# Redesigning an antibody Fv against a Spo0A domain protein

The target is the sporulation initiation factor Spo0A domain protein from Thomasclavelia.

Target sequence: MNREFSIVILPKDQMIEKNSRDKNIFIMKRLYEIFLSIGAPNHLNGFGYLVSAIKRSCSDIEILTEITKELYPSVAREYSTTSSRVEQSIRHIIKVIWSNGNLVELEKMFGYRAKHRPCNSEFISMVTDRLLSEYKIYNE

Starting Fv, numbered sequentially along each chain: VH: EVQLVESGGGLVQPGGSLRLSCAASGFTFSSYYMNWVRQAPGKGLEWVSWIDPSGSEIYYADSVKGRFTISRDNAKNSLSLQMNSLRDEDTAVYYCARGLLPASAGTMDVWGQGTTVTVSS VL: DIQMTQSPSSVSASVGDRVTITCRASQGIGNQLAWYQQKPGKAPKFLIYAAMILESGVPSRFSGSGSGTDFTLTISSLQPEDFATYYCLQNSQFPLTFGGGTKVEIK

A model of the two together, with the target as the first chain:
């Protein structure tokens, strides 16, 4: 299968919509694979909040500079909850990952940054950077 | 091939008990979340219970809490549902369903064909 | 508990028609929604997870969209084998809850 540019007849806005949907599907599938490999418990509330936070960060990397003002409120709206509960639930699942998860896979994937439990913003940034890098390679 | 086969359904009187079993094959059963889902005649789907891979975390629908017990035996690749104090409204086809990996634990990707429980005098 | 409301409850359509089914959650569930197809006398068949991701082997005429509270399943060109009842499932929190179902009937 060839991912190189090809000439298509589609209108520009339909091509843009198609490419964006393909990127979202790649990001989401890969994110779920990462979470499985590191042992993220997918029944915790923070699992869904974290998935939404990372998806949003992949779509708009600048949101990482506005975590409290934009990222958490945006996730909270998706789940009809509060920014405080989003923050606390994400912190909790990260704690569980570093306590009961697969630390070997964490170190393979993130190197020395995985040696200690990261804060919410650091974890979200690490995974976002990884996903965007993988997408860039996939799209070449 | 991944398969789930339910058994143990039948006719039972109100207040009675019944134990359903689900035999799993074709995958590493001990790695997967498992569910029971039921469907009353002519009605929609109702989630009943969920159990994690180790059997240490369990959830029930309010309608069955205190009466039904989900369990698993990873050595035998089997899931069970002990149903006590059965009521007319428990009449349904009961499905065993496997949780999808890597998605959310509640997403069910493989279903058995179901076993019928009828509660009547 | 999160209630899932499907609409319409039934739809009659012809082969080749575009069919749209909606599911609304009583509170936000992010993208934690799955779609199932069930034919009479059969177990449900898994179609879509995470609101938009097709399971392997599901025909591309099926698509899902939405996030938060409002979700849509679309069949772009209805086929005879698509006659079935469709259910959404939220898996954001326990208890897991299904929508009431949408019966798709072929005219």
């Amino acid at each position: 299968m060839n991912r190189e540019f090809s000439i298509v007849i589609l209108p520009k806005d339909q091509m843009i919509e198609k490419n964006s949907r393909d990127k979202n599907i790649f990001i989401m599938k890969r994110l779920y694979e990462i979470f499985l490999s590191i042992g993220a418990p997918n029944h915790l509330n923070g699992f869904g909040y974290l998935v939404s936070a990372i998806k949003r960060s992949c779509s708009d990397i600048e949101i990482l500079t506005e975590i409290t003002k934009e990222l958490y409120p945006s996730v909270a709206r998706e789940y009809s909850t509060t920014s405080s509960r989003v923050e606390q639930s994400i912190r909790h699942i990260i704690k569980v990952i570093w306590s009961n998860g697969n630390l070997v896979e964490l170190e393979k994937m993130f190197g020395y940054r995985a040696k200690h439990r990261p804060c919410n913003s650091e974890f979200i940034s690490m995974v976002t950077d990884r996903l965007l890098s993988e997408y860039k390679i996939y799209n070449e | 091939e991944v398969q789930l086969v339910e058994s143990g359904g039948g006719l039972v009187q109100p207040g009675g008990s019944l134990r359903l079993s689900c035999a799993a094959s074709g995958f590493t059963f001990s790695s997967y979340y498992m569910n029971w889902v039921r469907q009353a005649p002519g009605k929609g789907l109702e989630w009943v219970s969920w159990i994690d891979p180790s059997g240490s975390e369990i959830y029930y629908a309010d309608s069955v809490k205190g009466r039904f017990t989900i369990s698993r035996d990873n050595a035998k690749n089997s899931l069970s549902l002990q149903m006590n104090s059965l009521r007319d409204e428990d009449t349904a086809v009961y499905y065993c369903a496997r949780g999808l990996l890597p998605a959310s634990a509640g997403t069910m990707d493989v279903w058995g064909q179901g076993t019928t429980v009828t509660v009547s005098s | 508990d999160i209630q899932m409301t499907q609409s319409p409850s039934s739809v009659s359509a012809s082969v080749g028609d575009r069919v749209t089914i909606t599911c609304r959650a009583s509170q936000g569930i992010g993208n934690q929604l799955a779609w199932y197809q069930q034919k009479p006398g059969k177990a449900p068949k898994f179609l879509i997870y995470a609101a938009m991701i097709l399971e392997s082997g599901v025909p591309s005429r099926f698509s899902g969209s939405g996030s938060g509270t409002d979700f849509t399943l679309t069949i772009s060109s209805l086929q005879p084998e698509d006659f079935a009842t469709y259910y959404c499932l939220q898996n954001s929190q326990f208890p897991l809850t299904f929508g009431g179902g949408t019966k798709v009937e072929i005219k």

All structures and binding effects here are computed estimates that only experiments could confirm.

## Step 1

What does heavy Leu101Pro, in CDR-H3, do to the starting design?

Predicted binding is essentially unchanged, so leucine stays. Proline keeps the contact with target Leu36 and adds a backbone hydrogen bond to target Asn42, while heavy Tyr33 loses its own bond to that asparagine. The gain and loss may cancel.

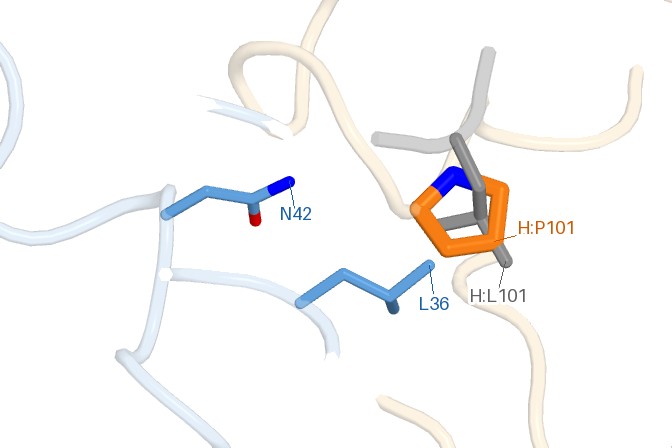
Heavy Leu101Pro near target Leu36 and Asn42, with the old side chain gray, the new one orange and target residues blue. Throughout, dashed lines are the polar contacts of just the one model drawn; some don't hold up in repeat predictions, and the text doesn't count them.

## Step 2

How does heavy Tyr33Thr, in CDR-H1, fare?

Predicted affinity is lower, and the change is dropped. Tyrosine lies against target Asn42 and hydrogen-bonds to it, whereas threonine, probably too short, makes no lasting contact. Heavy Pro102 also loses contact with target Tyr32. Light Gln32 gains contacts with target Tyr32 and Gly48, apparently without making up the loss.

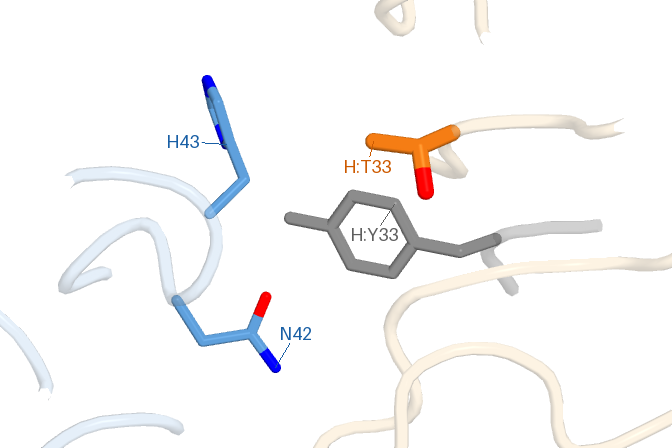
Heavy Tyr33Thr beside target Asn42 and His43.

## Step 3

What follows from heavy Ala105Lys, in CDR-H3?

Predicted binding is improved, making this the running best. Alanine simply rests against target Asn42 and His43. Lysine still touches His43 and forms hydrogen bonds to the target: backbone to backbone with Asn42, to the His43 backbone, and to Asn45. These plausibly outweigh the lost bond between heavy Tyr33 and target Asn42.

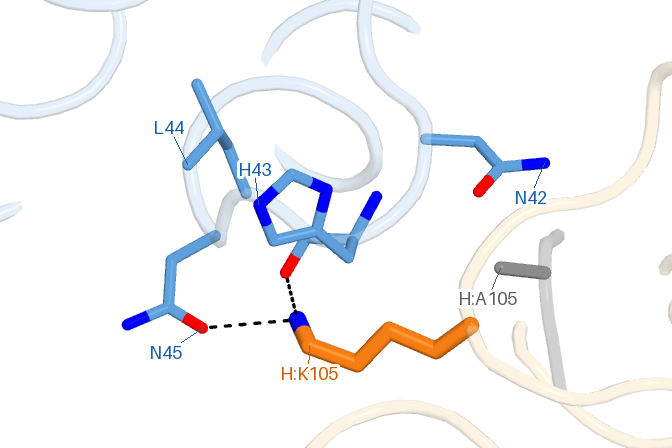
Heavy Ala105Lys with target Asn42, His43, Leu44 and Asn45.

## Step 4

What happens with light Asn31Tyr in CDR-L1 and light Ile53Phe in CDR-L2?

Predicted affinity is far lower, and neither is kept. Light Asn31 only grazes the target around Met28, Tyr32 and Tyr79, while light Ile53 sits against target Met28, Lys29 and Tyr32. The rings may be too bulky, but the variant cannot be placed reliably, and neither change can be blamed alone.

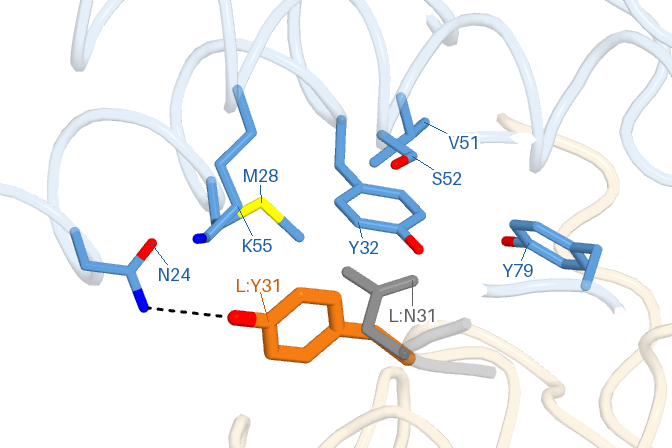
Light Asn31Tyr among target residues including Met28, Tyr32, Val51 and Tyr79.

## Step 5

How do heavy Glu57Thr in CDR-H2, heavy Lys105Ser and light Ser92Ala in CDR-L3 do together?

They leave predicted binding greatly reduced, so the step 3 design stands. The changes replace a glutamate bonded to target His43, a lysine bonded to target Asn42, His43 and Asn45, and a serine brushing target Asn45 and Tyr79. Losing several polar groups may be costly, though there is no dependable model of the complex to show which matters.

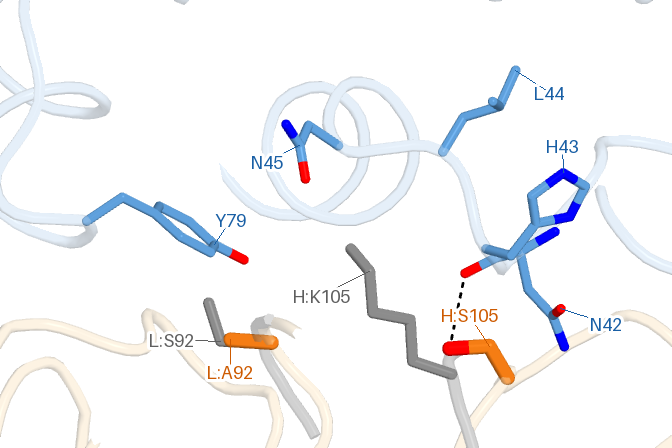
Heavy Lys105Ser and light Ser92Ala with target Asn42, His43, Asn45 and Tyr79.

## Step 6

What comes of pairing heavy Pro102Val with heavy Lys105Ser in CDR-H3?

Predicted affinity is higher, and both enter the running best. Proline touches target Leu36, while valine only skims it and target Tyr32. Serine lies against target Asn42 and His43 without lysine's hydrogen bonds. A new bond from light Asn31 to target Tyr32 may help, but with so much lost, the contacts do not readily explain the gain.

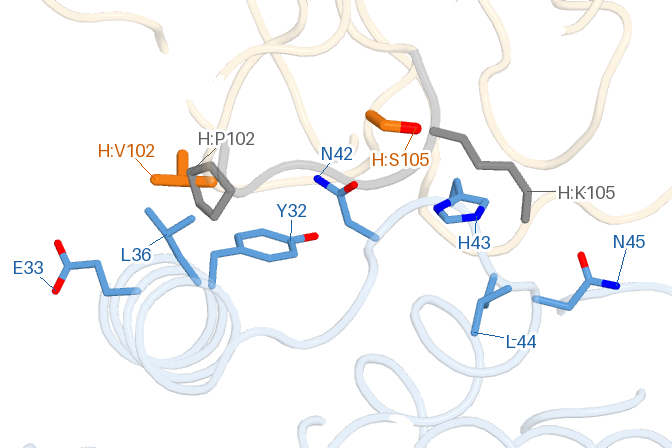
Heavy Pro102Val and Lys105Ser with target residues including Tyr32, Leu36, Asn42 and His43.

## Step 7

Where do heavy Ser105Asn and light Ile29Phe, in CDR-L1, lead?

Predicted binding is sharply reduced, and both are discarded. Asparagine keeps serine's contacts and adds a backbone bond to target Asn42, while phenylalanine preserves isoleucine's backbone bond to target Glu78. Light Asn31 loses its bond to target Tyr32, perhaps because the nearby ring disturbs CDR-L1, but the contacts hardly account for so large a drop.

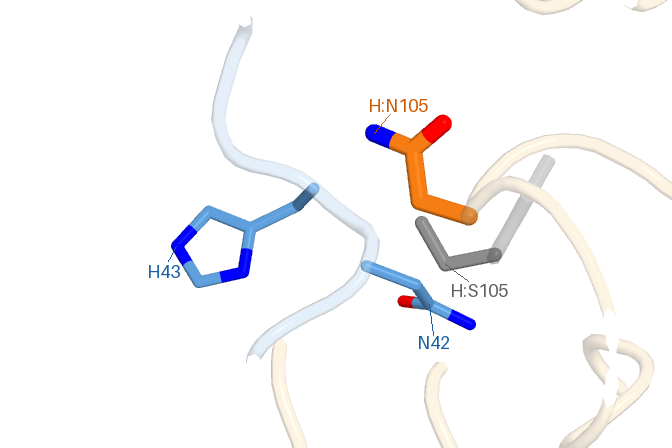
Heavy Ser105Asn next to target Asn42 and His43.

## Step 8

What is the combined effect of heavy Glu57Thr, Val102Ala and Ser104Ala?

This trio has higher predicted affinity and becomes the running best. Where valine and serine made only glancing contact, heavy Ala102 settles against target Tyr32 and Glu33, and heavy Ala104 against target Phe47. Heavy Ser105 gains a backbone bond to target Asn42. Small methyl side chains may let CDR-H3 sit closer, offsetting the lost bonds from heavy Glu57 to target His43 and light Asn31 to target Tyr32. No single change can claim the credit.

Two changes from step 5 are now carried forward, which casts suspicion on light Ser92Ala, although the surrounding sequence differs.

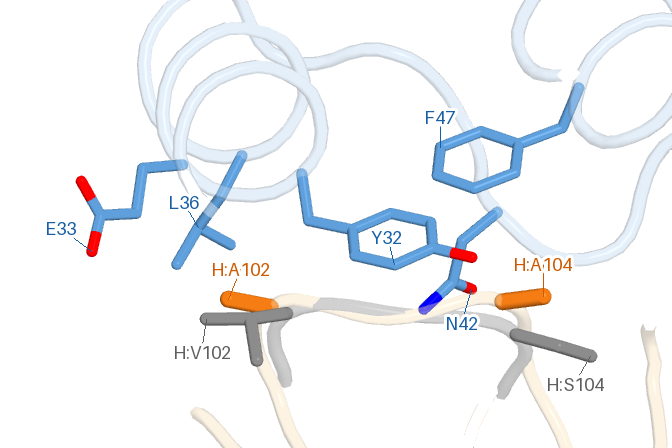
Heavy Val102Ala and Ser104Ala with target Tyr32, Glu33, Leu36, Asn42 and Phe47.

## Step 9

How does the design respond to heavy Leu101Tyr with light Met52Leu, in CDR-L2?

Its predicted affinity is much lower, so the pair is dropped. Tyrosine touches target Leu36 just as leucine does. On the light chain, methionine spans target Arg21, Ile25 and Met28, but the branched leucine reaches only Ile25. That shrunken contact may contribute, though the tyrosine could matter too.

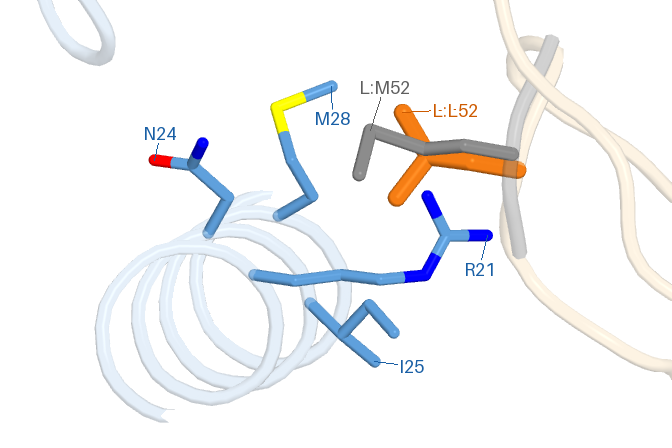
Light Met52Leu with target Arg21, Asn24, Ile25 and Met28.

## Step 10

What does heavy Leu101Phe do alone?

Predicted binding is strongly reduced, and leucine remains. The ring still meets target Leu36, but heavy Ala104 loses contact with target Phe47. Since proline is tolerated here and both designs with aromatics fare badly, a large ring probably displaces CDR-H3.

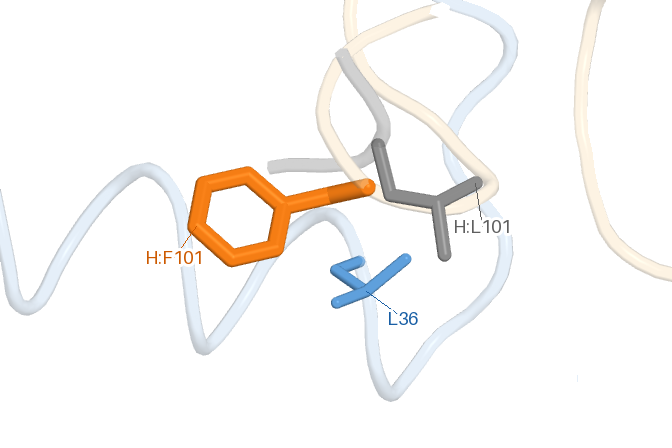
Heavy Leu101Phe beside target Leu36.

## Step 11

What is the result of light Ile53Trp?

Predicted affinity is far lower, and the running best holds. Isoleucine fits against Ile25, Met28 and Lys29 on a target helix, whereas the variant has no trustworthy bound arrangement. Tryptophan is probably too large, as phenylalanine may be in step 4.

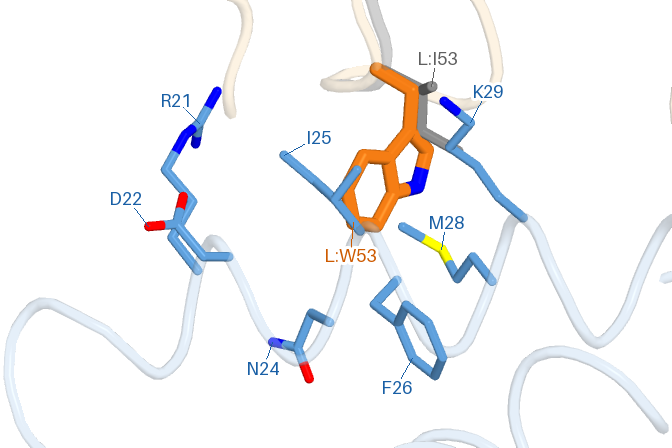
Light Ile53Trp laid onto the earlier design's pose, near target Ile25, Met28 and Lys29.

## Step 12

What if light Gly30His, in CDR-L1, accompanies light Ile53Trp?

Against the running best, predicted binding is again greatly reduced, and neither is adopted. Glycine bonds backbone to backbone with target Glu78, but the new complex is too uncertain to show whether histidine does. Histidine fails to rescue tryptophan, and its own effect remains unknown.

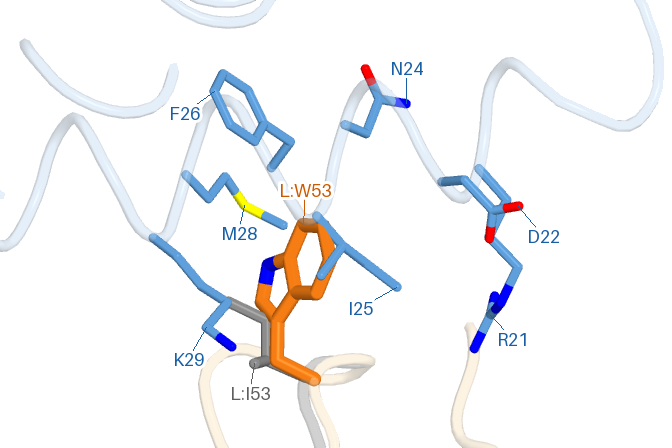
Light Ile53Trp from this variant, overlaid on the earlier design's pose by target Ile25, Met28 and Lys29.

## Step 13

How does light Ala50Glu, in CDR-L2, turn out?

It gives much lower predicted affinity and is set aside. Alanine rests on target Tyr32, while the glutamate variant finds no convincing placement. A longer, charged side chain would likely crowd this spot and be costly to bury.

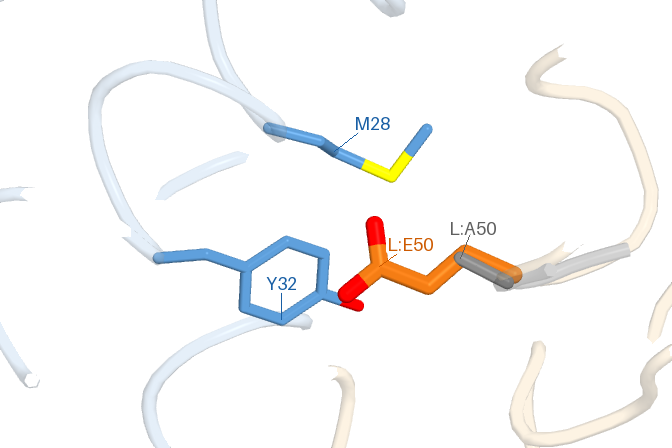
Light Ala50Glu superimposed on the earlier design's pose, with target Met28 and Tyr32.

## Step 14

What about light Ile53Val?

Predicted binding is reduced, so isoleucine stays. One carbon smaller, valine keeps contact with target Lys29 but loses Ile25 and Met28. Alongside the aromatic variants, this suggests a narrow size preference.

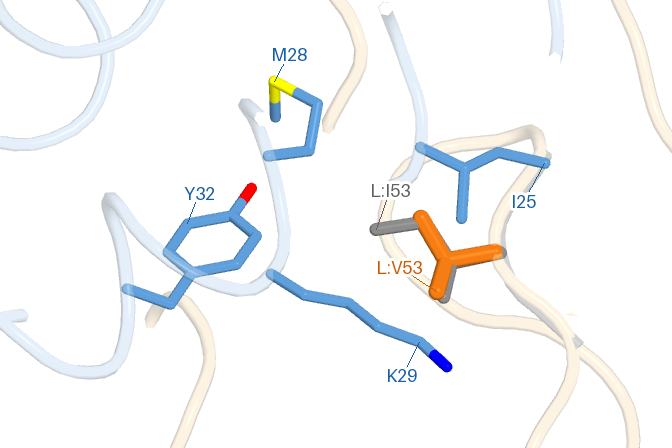
Light Ile53Val with target Ile25, Met28, Lys29 and Tyr32.

## The final design and what the target wants

The overall best is the step 8 design, with a confidently modelled interface and far higher predicted affinity than the start. It carries heavy Glu57Thr, Pro102Ala, Ser104Ala and Ala105Ser.

Final Fv: VH: EVQLVESGGGLVQPGGSLRLSCAASGFTFSSYYMNWVRQAPGKGLEWVSWIDPSGSTIYYADSVKGRFTISRDNAKNSLSLQMNSLRDEDTAVYYCARGLLAAASGTMDVWGQGTTVTVSS VL: DIQMTQSPSSVSASVGDRVTITCRASQGIGNQLAWYQQKPGKAPKFLIYAAMILESGVPSRFSGSGSGTDFTLTISSLQPEDFATYYCLQNSQFPLTFGGGTKVEIK

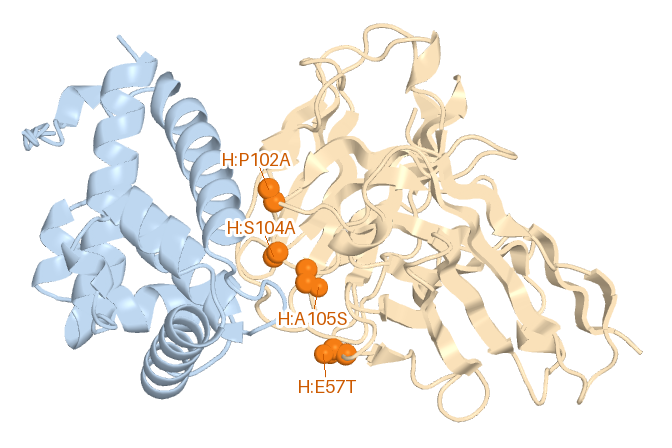
The final complex, with the target pale blue, the binder pale orange and side chains that differ from the start as orange spheres.

The predictions favor a compact CDR-H3: heavy Leu101 on target Leu36, alanines at heavy 102 and 104 against target Tyr32, Glu33 and Phe47, and backbone bonds from heavy Ala103 and Ser105 to target Asn42. Aromatic heavy Tyr33 and Trp50 cover target Asn42 and His43.

On the light chain, they favor the original residues: small Ala50 beside Tyr49 on target Tyr32, medium-sized hydrophobic Met52 and Ile53 along the helix bearing target Ile25 and Met28, and a CDR-L1 backbone bonded to target Glu78 and Ser80.

They disfavor aromatic bulk at heavy 101 or light 53, glutamate at light 50, and trimming heavy Tyr33 or light Ile53.